User: The target is an OmpA family protein from Pseudomonadota.

Target sequence: MVIQADALFDFDKSVVRADGKKNIDDAMAKLKGVDVEMVIATGHTDNVGTDAYNQKLSERRAAAVKEYLVSKGIPASKITTLGKGESQPVATNKTKEGRQKNRRVDIEFKGVKQ

Starting binder: SSRFSIHVRRYDDGRRVTVIARAVEDDGRRFTVRKTRRHDGDDDDDPDDVLELVAVALLALLLLRSRAQ

Structure prediction before any mutation:
């Protein structure tokens, strides 16, 4: 059974207070009992440039995400980074719009909530 | 307890992020939340936005669990 709760998602209202500051600490306090067991950050590119160039670019993108997550307290041992270069497109590379969709980082968090 | 997975896709233009969060309860019930956020300002690549999206997605899953009881 899949239930969508789109009325509960207004990122500007739910995490940004009236004083204009993001309140990530308050949101995290509400998530007591959350254990993030694994994070996978996978970088991707479009097909512009060589395969070797795009591989390194995708690796750098994933590494930047890992560095950020470590700075926020996720242990490095739980974070895997991958660069896939241009090998896994999600849209055609034949249009500007498709190439924009391929230039991305996919981040997956897995864990348990008590 | 529940197991969750959250998939965040961040495009390199910094203007769009898609979040899909899923939870499976011990009794087999499944909950899914999907949200796409578009930023119009200069908040591109603000790393706090990723964790904020993850936190909000988890809160939404918890609220769905509460309503389903």
């Amino acid at each position: 059974m899949v239930i969508q709760a789109d009325a509960l998602f207004d990122f500007d209202k739910s995490v940004v207070r009236a004083d204009g500051k993001k309140n990530i600490d308050d949101a995290m306090a509400k998530l007591k009992g959350v254990d993030v067991e694994m994070v996978i950050a996978t970088g991707h590119t479009d097909n512009v440039g060589t395969d070797a160039y795009n591989q390194k670019l995708s690796e750098r993108r994933a590494a930047a995400v890992k560095e950020y997550l470590v700075s926020k307290g996720i242990p490095a041992s739980k974070i895997t980074t991958l660069g896939k270069g241009e090998s896994q497109p999600v849209a055609t590379n034949k249009t500007k719009e498709g190439r924009q969709k391929n230039r991305r980082v996919d981040i997956e968090f897995k864990g348990v909530k008590q | 307890s529940s197991r969750f997975s959250i998939h965040v896709r961040r495009y390199d233009d910094g203007r769009r992020v898609t979040v899909i969060a899923r939870a499976v309860e011990d009794d087999g019930r499944r909950f899914t939340v999907r949200k796409t956020r578009r930023h119009d300002g200069d908040d591109d690549d603000d790393p706090d936005d990723v964790l904020e999206l993850v936190a909000v997605a988890l809160l939404a899953l918890l609220l769905l669990r509460s309503r389903a009881q």

Expert: All structures and binding effects described here are computed predictions, not measurements.

User: What happens with binder Glu52 to Phe and Ser66 to Arg? Glu52 rests against target Ile24, while Ser66 has no lasting contact.

Expert: The variant is about level with the start by the score, so neither change is kept. Phe52 reaches target Asp12, Val15, Val16 and Lys22 as well as Ile24, and Arg66 finds no steady partner. The wider contact brings no predicted gain.

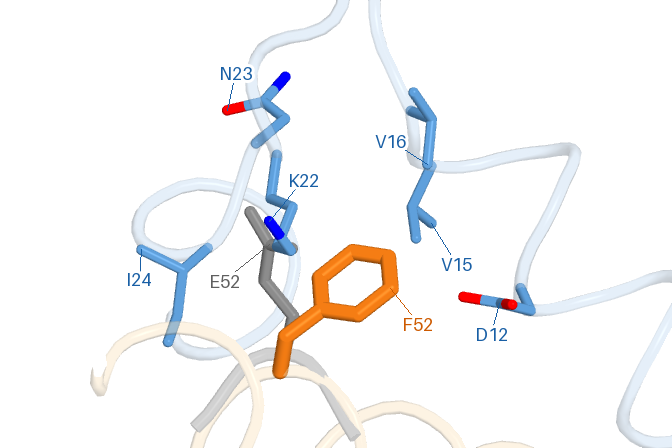
Glu52 to Phe near target Val15, Val16 and Ile24, with the old side chain gray, the new one orange and target residues blue. Dashes in these pictures mark polar contacts in a single prediction; only those that persist from model to model count as bonds in the text.

User: And Ser2 to Thr with Arg10 to Gln? Their backbones hydrogen-bond to target Lys113 and Val105, respectively.

Expert: The score is essentially unchanged, and the start remains the current lead. Both bonds survive, probably because backbone pairing tolerates different side chains.

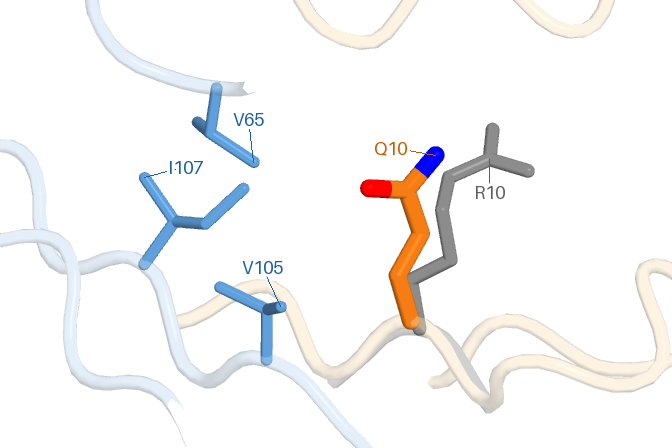
Arg10 to Gln beside target Val65, Val105 and Ile107.

User: What about Arg9 to Lys and Phe31 to Arg? Arg9 lies against target Arg104 and forms a salt bridge with Asp106; Phe31 touches target Ile3.

Expert: This variant is inferior by the score. Lys9 keeps the bridge but loses the packing, Arg31 has no steady partner, and the binder shifts. Either loss could be responsible.

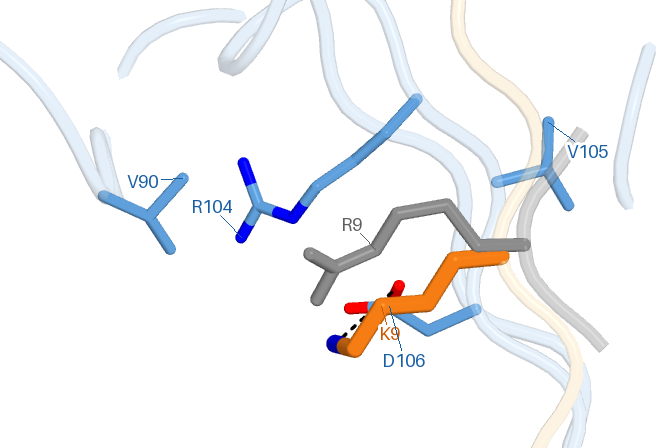
Arg9 to Lys beside target Arg104 and Asp106.

User: How do Phe4 to Glu and Ile6 to Trp fare? Phe4 sits against target Val34 and Lys110 through Val112, and Ile6 against target Phe109.

Expert: By the score they are far inferior, and the binder cannot be placed reliably. A charge in place of the ring may disrupt nonpolar packing, or tryptophan may crowd the paired strands.

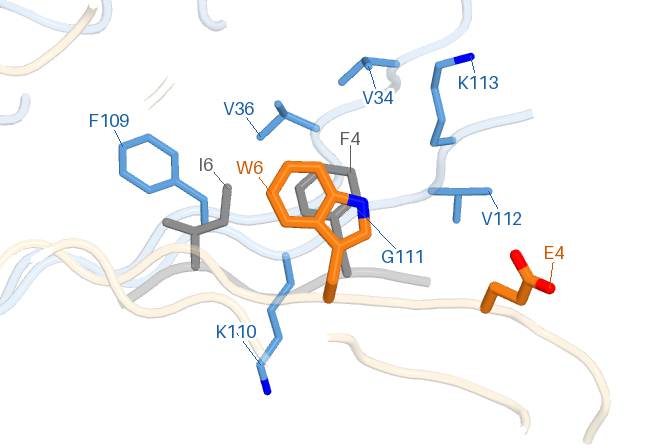
Phe4 to Glu and Ile6 to Trp, overlaid on the earlier pose near target Val34 and Phe109.

User: Suppose Ile6, on target Phe109, goes to Ala, and Arg9, by target Arg104 and Asp106, goes to Lys.

Expert: The result is inferior by the score. Ala6 still meets Phe109, but Lys9 only touches Asp106, and the shifted binder loses its Asp12 salt bridges to target Arg61 and Arg103. Both Lys9 variants fall behind, hinting that arginine's broad tip fits better, though neither isolates it.

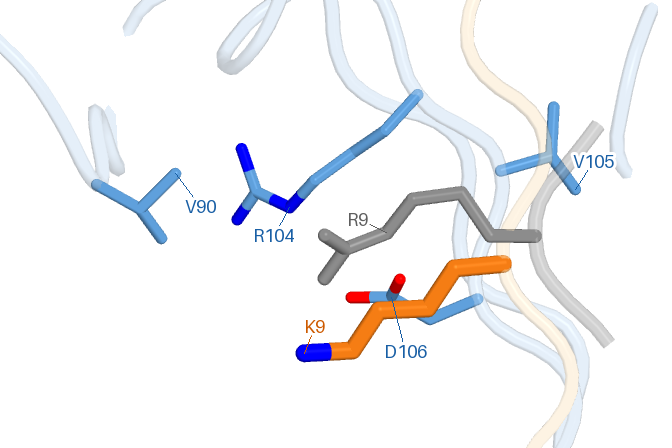
Arg9 to Lys near target Val90, Arg104 and Asp106.

User: What of Ser1 to Tyr and Thr32 to Trp? Ser1 touches target Gln114, and Thr32 grazes target Ile3.

Expert: They roughly tie with the current lead and are not kept. Tyr1 hydrogen-bonds to Gln114 and reaches target Lys113, while Trp32 leans on Ile3. Binder Asp12 loses its bridge to target Arg103, perhaps offsetting those additions.

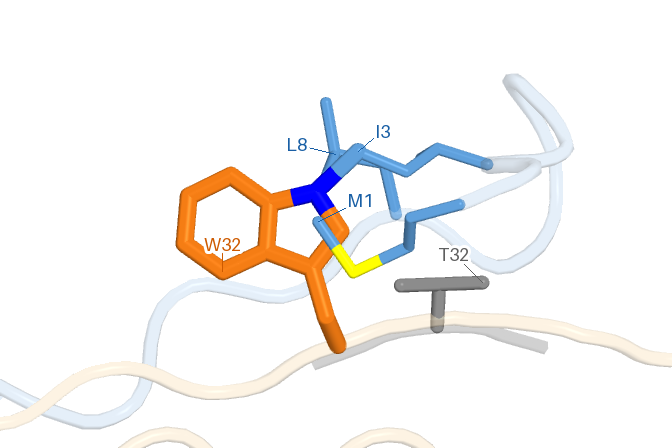
Thr32 to Trp near target Met1, Ile3 and Leu8, with the old binder overlaid on the new pose.

User: And Ile6 to Leu with Leu59 to Phe? They contact target Phe109 and Ala27, respectively.

Expert: The score hardly moves, so the start stays. Leu6 preserves the packing and backbone bond, as suits a similarly sized nonpolar residue. Phe59 trades Ala27 for target Phe11 and Leu31.

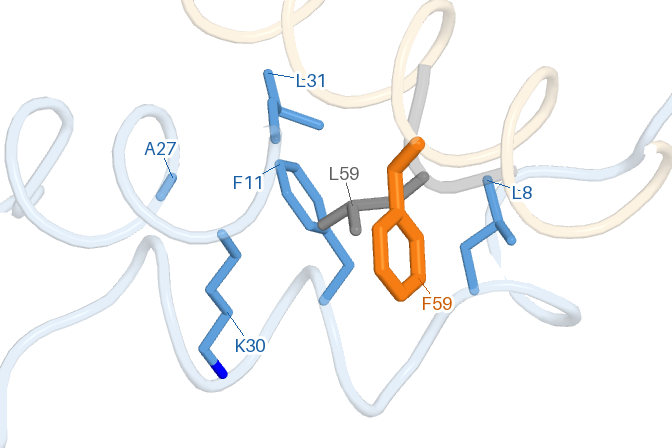
Leu59 to Phe among target Phe11, Ala27 and Leu31.

User: What about Ser5 to Ala and Lys35 to Glu? Ser5 brushes target Glu108 through Lys110, and Lys35 lies on target Phe9.

Expert: The pair is inferior by the score. Ala5 remains marginal, Glu35 only skims target Phe11 and Val16, and the binder shifts. Lysine's long chain may suit Phe9 better than a short acid does, especially with target Asp10 nearby.

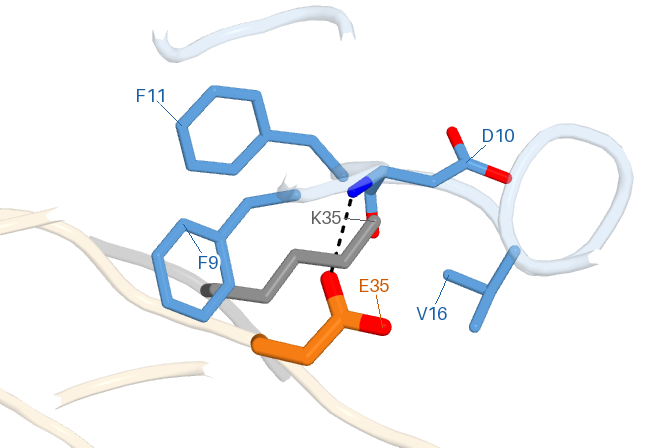
Lys35 to Glu near target Phe9, Asp10 and Phe11, with the old binder overlaid on the new pose.

User: How about Ser5 to Glu, at that same light contact, with Leu62 to Met? Leu62 touches target Lys113.

Expert: There is little difference by the score, and neither is adopted. Met62 keeps its contact. Glu5 meets target Lys110 but also approaches Glu108, so attraction and repulsion may cancel.

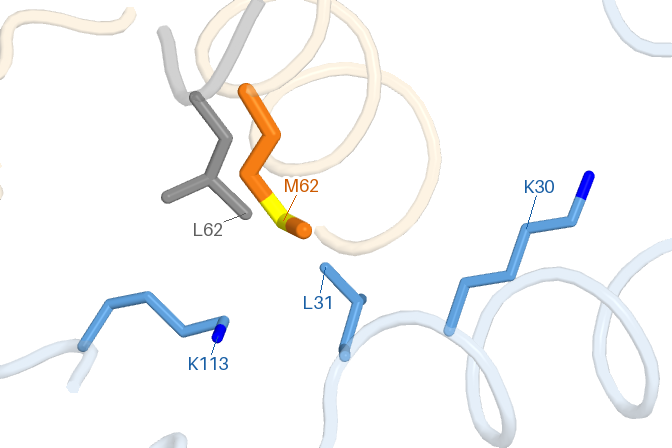
Leu62 to Met near target Lys30, Leu31 and Lys113.

User: And Ile6 to Val with Leu58 to Val? Ile6 covers target Phe109, and Leu58 reaches target Leu31 and Val34.

Expert: This combination is inferior by the score. Val6 retains only its backbone bond, and Val58 has no steady contact. Shorter side chains probably leave this nonpolar surface underfilled. Since Ala6 still touched Phe109, length alone cannot explain position 6.

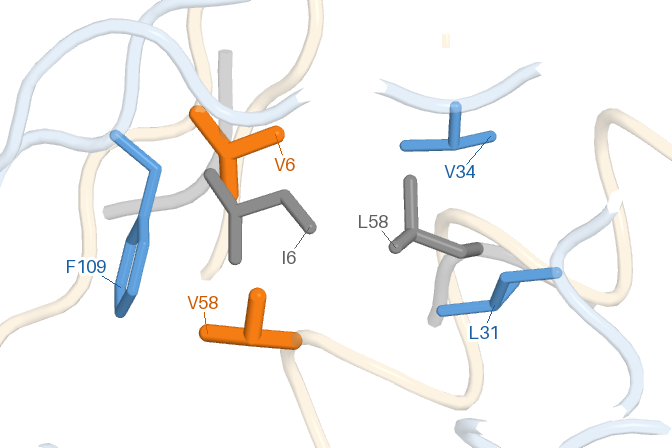
Ile6 to Val and Leu58 to Val near target Leu31, Val34 and Phe109.

User: What do Arg10 to Pro and Arg16 to Tyr do? Arg10 pairs with the backbone of target Val105, and Arg16 just reaches target Lys101.

Expert: The variant is far inferior by the score, with no dependable binding position. Proline lacks a backbone amide hydrogen and distorts strands, so it is the likelier cause, though Tyr16 may contribute.

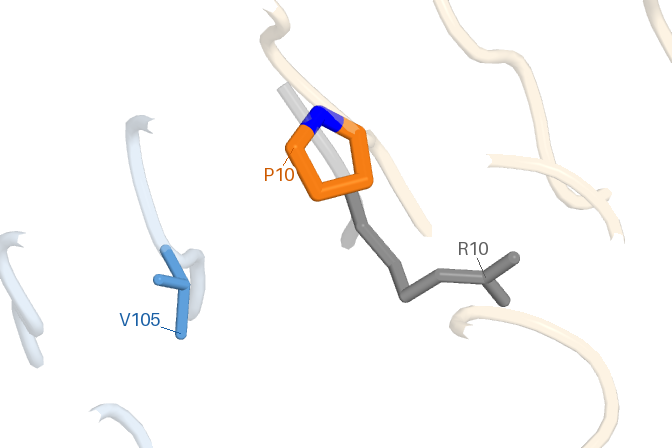
Arg10 to Pro beside target Val105.

User: What about Asp12 to Ile and Val56 to Ile? Binder Asp12 forms salt bridges with target Arg61 and Arg103 and a backbone bond with Arg103. Val56 touches target Phe11.

Expert: This variant is superior by the score and becomes the current lead, carrying both changes. The binder shifts, with Ile12 against target Gln100 and Ile56 grazing target Ala5. Binder Glu25 and Asp44 gain bridges to target Lys113 and Arg103, while Arg10 loses its backbone bond. Isoleucine's preference for strands may help, but the contacts do not clearly explain the gain.

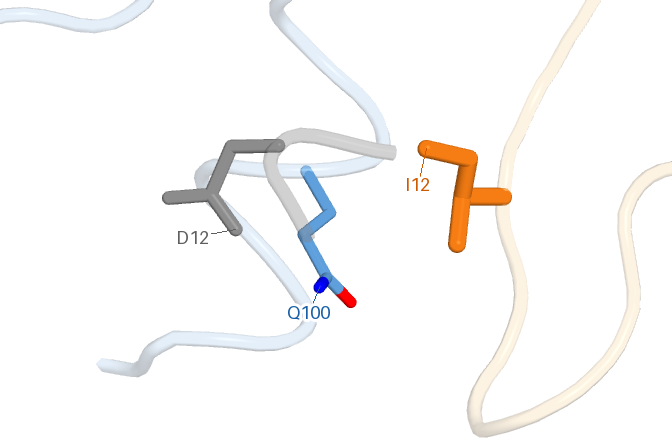
Asp12 to Ile beside target Gln100, with the old binder overlaid on the new pose.

User: From there, what about Ile12 to His and Arg34 to Met? Ile12 touches target Gln100. Arg34 lies on target Val2 and makes backbone bonds with Ile3 and Ala5.

Expert: By the score, it is inferior to the current lead. His12 hydrogen-bonds to target Arg61 and Arg103, but Met34 only brushes target Leu8. The shifted binder also loses the bridges from its Asp44 and Asp45 to those arginines. These losses may outweigh the new bonds.

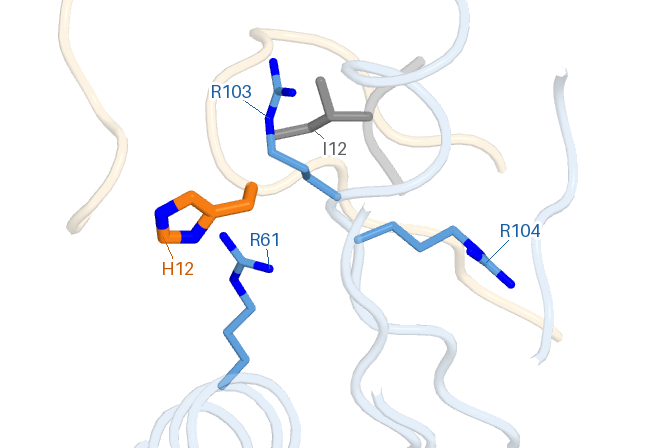
Ile12 to His near target Arg61 and Arg103, with the old binder overlaid on the new pose.

User: And Arg29 to Gly with Phe31 to Leu? Arg29 sits near the like-charged target Lys113, and Phe31 touches target Met1.

Expert: That is far inferior by the score, and no trustworthy pose emerges. Removing a repulsion should help, so glycine's flexibility or the missing ring may instead be unsettling the binder's own sheet.

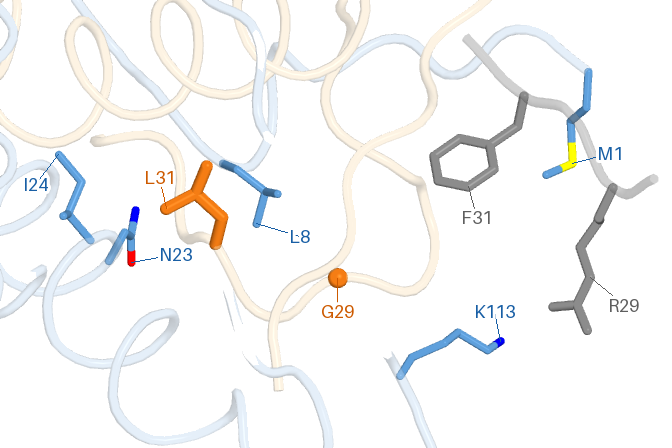
Arg29 to Gly and Phe31 to Leu, overlaid on the earlier pose near target Met1 and Lys113.

User: How do Arg10 to Gln and Glu52 to Phe do together? In the current lead, Arg10 only brushes target Arg104 and Val105, and Glu52 grazes target Phe11.

Expert: Together they are superior by the score, and this variant becomes the current lead. Gln10 restores the backbone bond to Val105, and Phe52 settles against Phe11. Binder Arg9 and Tyr11 regain target Arg104 and Lys101. Less positive charge near these basic residues and added aromatic packing could both help. Each change appeared earlier in a level variant, so the benefit seems to depend on context.

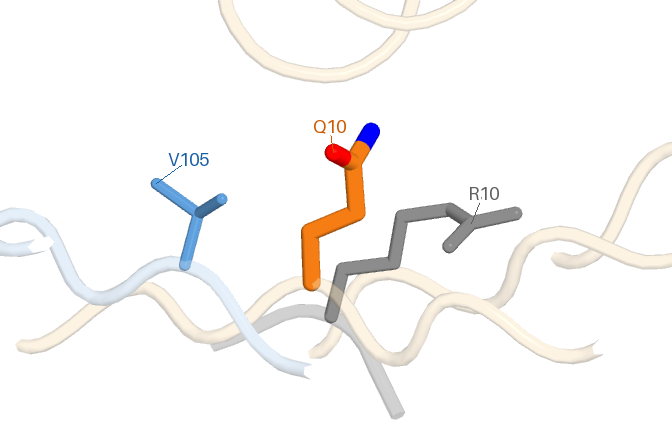
Arg10 to Gln beside target Val105.

User: What about Leu53 to Arg and Leu63 to Asp? Leu53 lies against target Val105 and Ile107, and Leu63 against target Ile3.

Expert: The variant is far inferior by the score. The binder shifts, leaving Arg53 barely reaching target Gly20 and Asp63 against target Lys30. Binder Val50 loses target Ala64 and Val65. These nonpolar sites probably accommodate charges poorly.

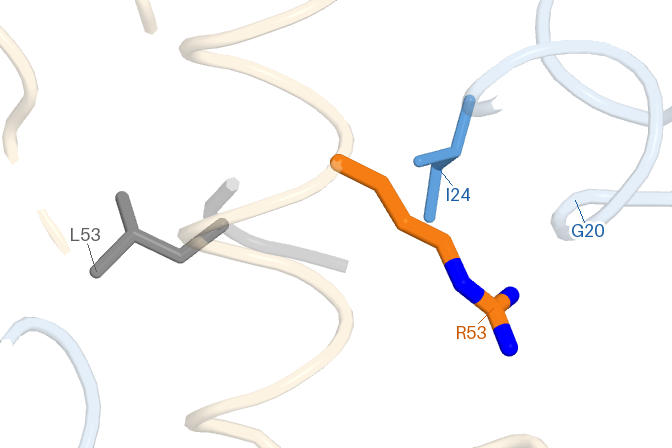
Leu53 to Arg near target Gly20 and Ile24, with the old binder overlaid on the new pose.

User: And Leu53 to Arg with Ser2 to Thr? Leu53 has those same partners, and Ser2 pairs with target Lys113.

Expert: Again the result is far inferior by the score. Thr2 keeps its bond, but Arg53 moves to target Val15, and Val50 loses the same contacts. Thr2 was tolerated earlier, so Arg53 is the likely cause.

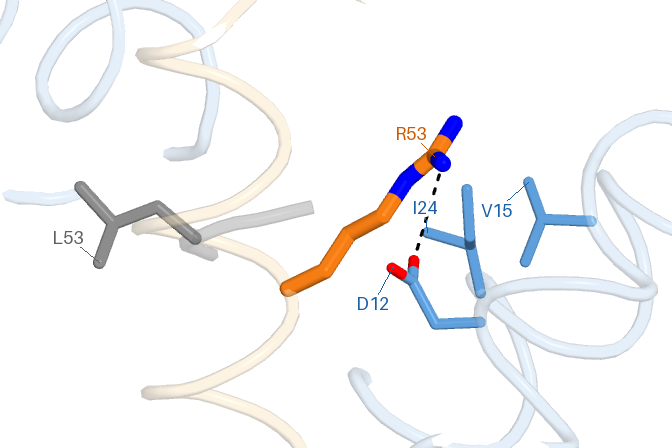
Leu53 to Arg near target Asp12, Val15 and Ile24, with the old binder overlaid on the new pose.

User: What about Gln10 to Phe and Asp48 to Leu? Gln10 bonds to the backbone of target Val105, and Asp48 skims target Val16.

Expert: By the score, this pair is far inferior. Phe10 keeps the bond and adds packing on Val105, while Leu48 meets target Tyr68. However, the binder shifts, Phe4 loses target Phe109 and Val50 loses target Ala64. The new nonpolar contacts may come at the expense of the existing fit.

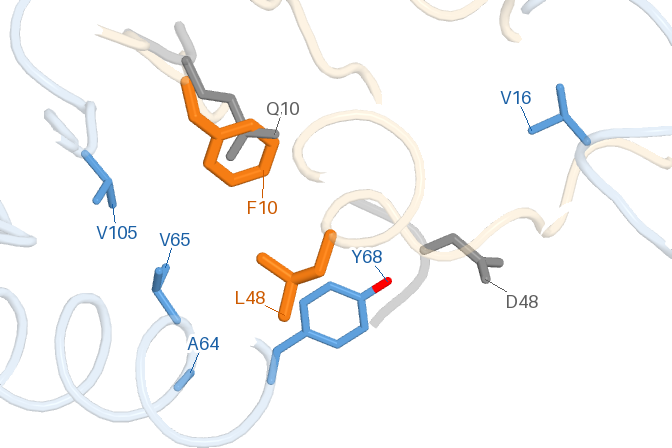
Gln10 to Phe and Asp48 to Leu near target Val16, Tyr68 and Val105.

User: Which design is best overall?

Expert: It combines Arg10 to Gln, Asp12 to Ile, Glu52 to Phe and Val56 to Ile. It is far superior to the start by the score, with a confidently predicted interface.

Its sequence is: SSRFSIHVRQYIDGRRVTVIARAVEDDGRRFTVRKTRRHDGDDDDDPDDVLFLVAIALLALLLLRSRAQ

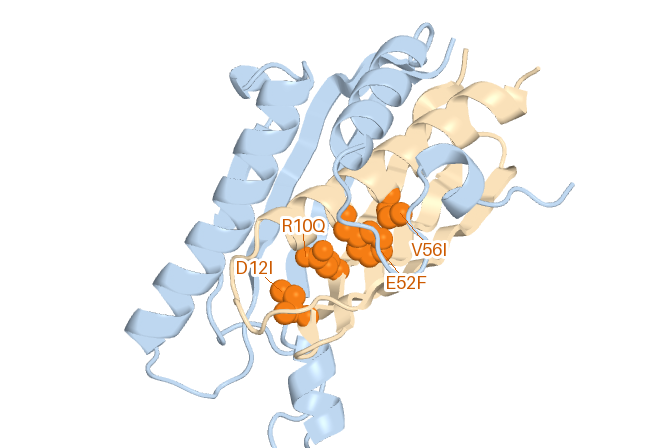
The final complex, with the target pale blue, the binder pale orange and the changed side chains as orange spheres.

User: What does this target want from a binder?

Expert: The predictions favor a strand whose even positions, 2 through 12, pair with the target backbone from Lys113 back to Arg103. Along it, they favor Phe4 and a medium nonpolar residue at 6 against target Phe109, Arg9 by target Asp106, uncharged Gln10, and Ile12 against target Arg61 and Arg103.

They also favor a helix with a nonpolar face: Val50 on target Ala64, Val65 and Tyr68, Phe52 on target Phe11, Leu53 on target Val105 and Ile107, and Leu58 on target Ile24 and Met28. At the edges, binder Arg3, Glu25 and Asp45 complement target Glu37, Lys113 and Arg60.

The clearest thing to avoid is arginine at 53. Paired changes also caution against charge at 4 or 63, proline in the pairing strand, shortening Leu58, replacing Phe31, and adding bulk that displaces the binder.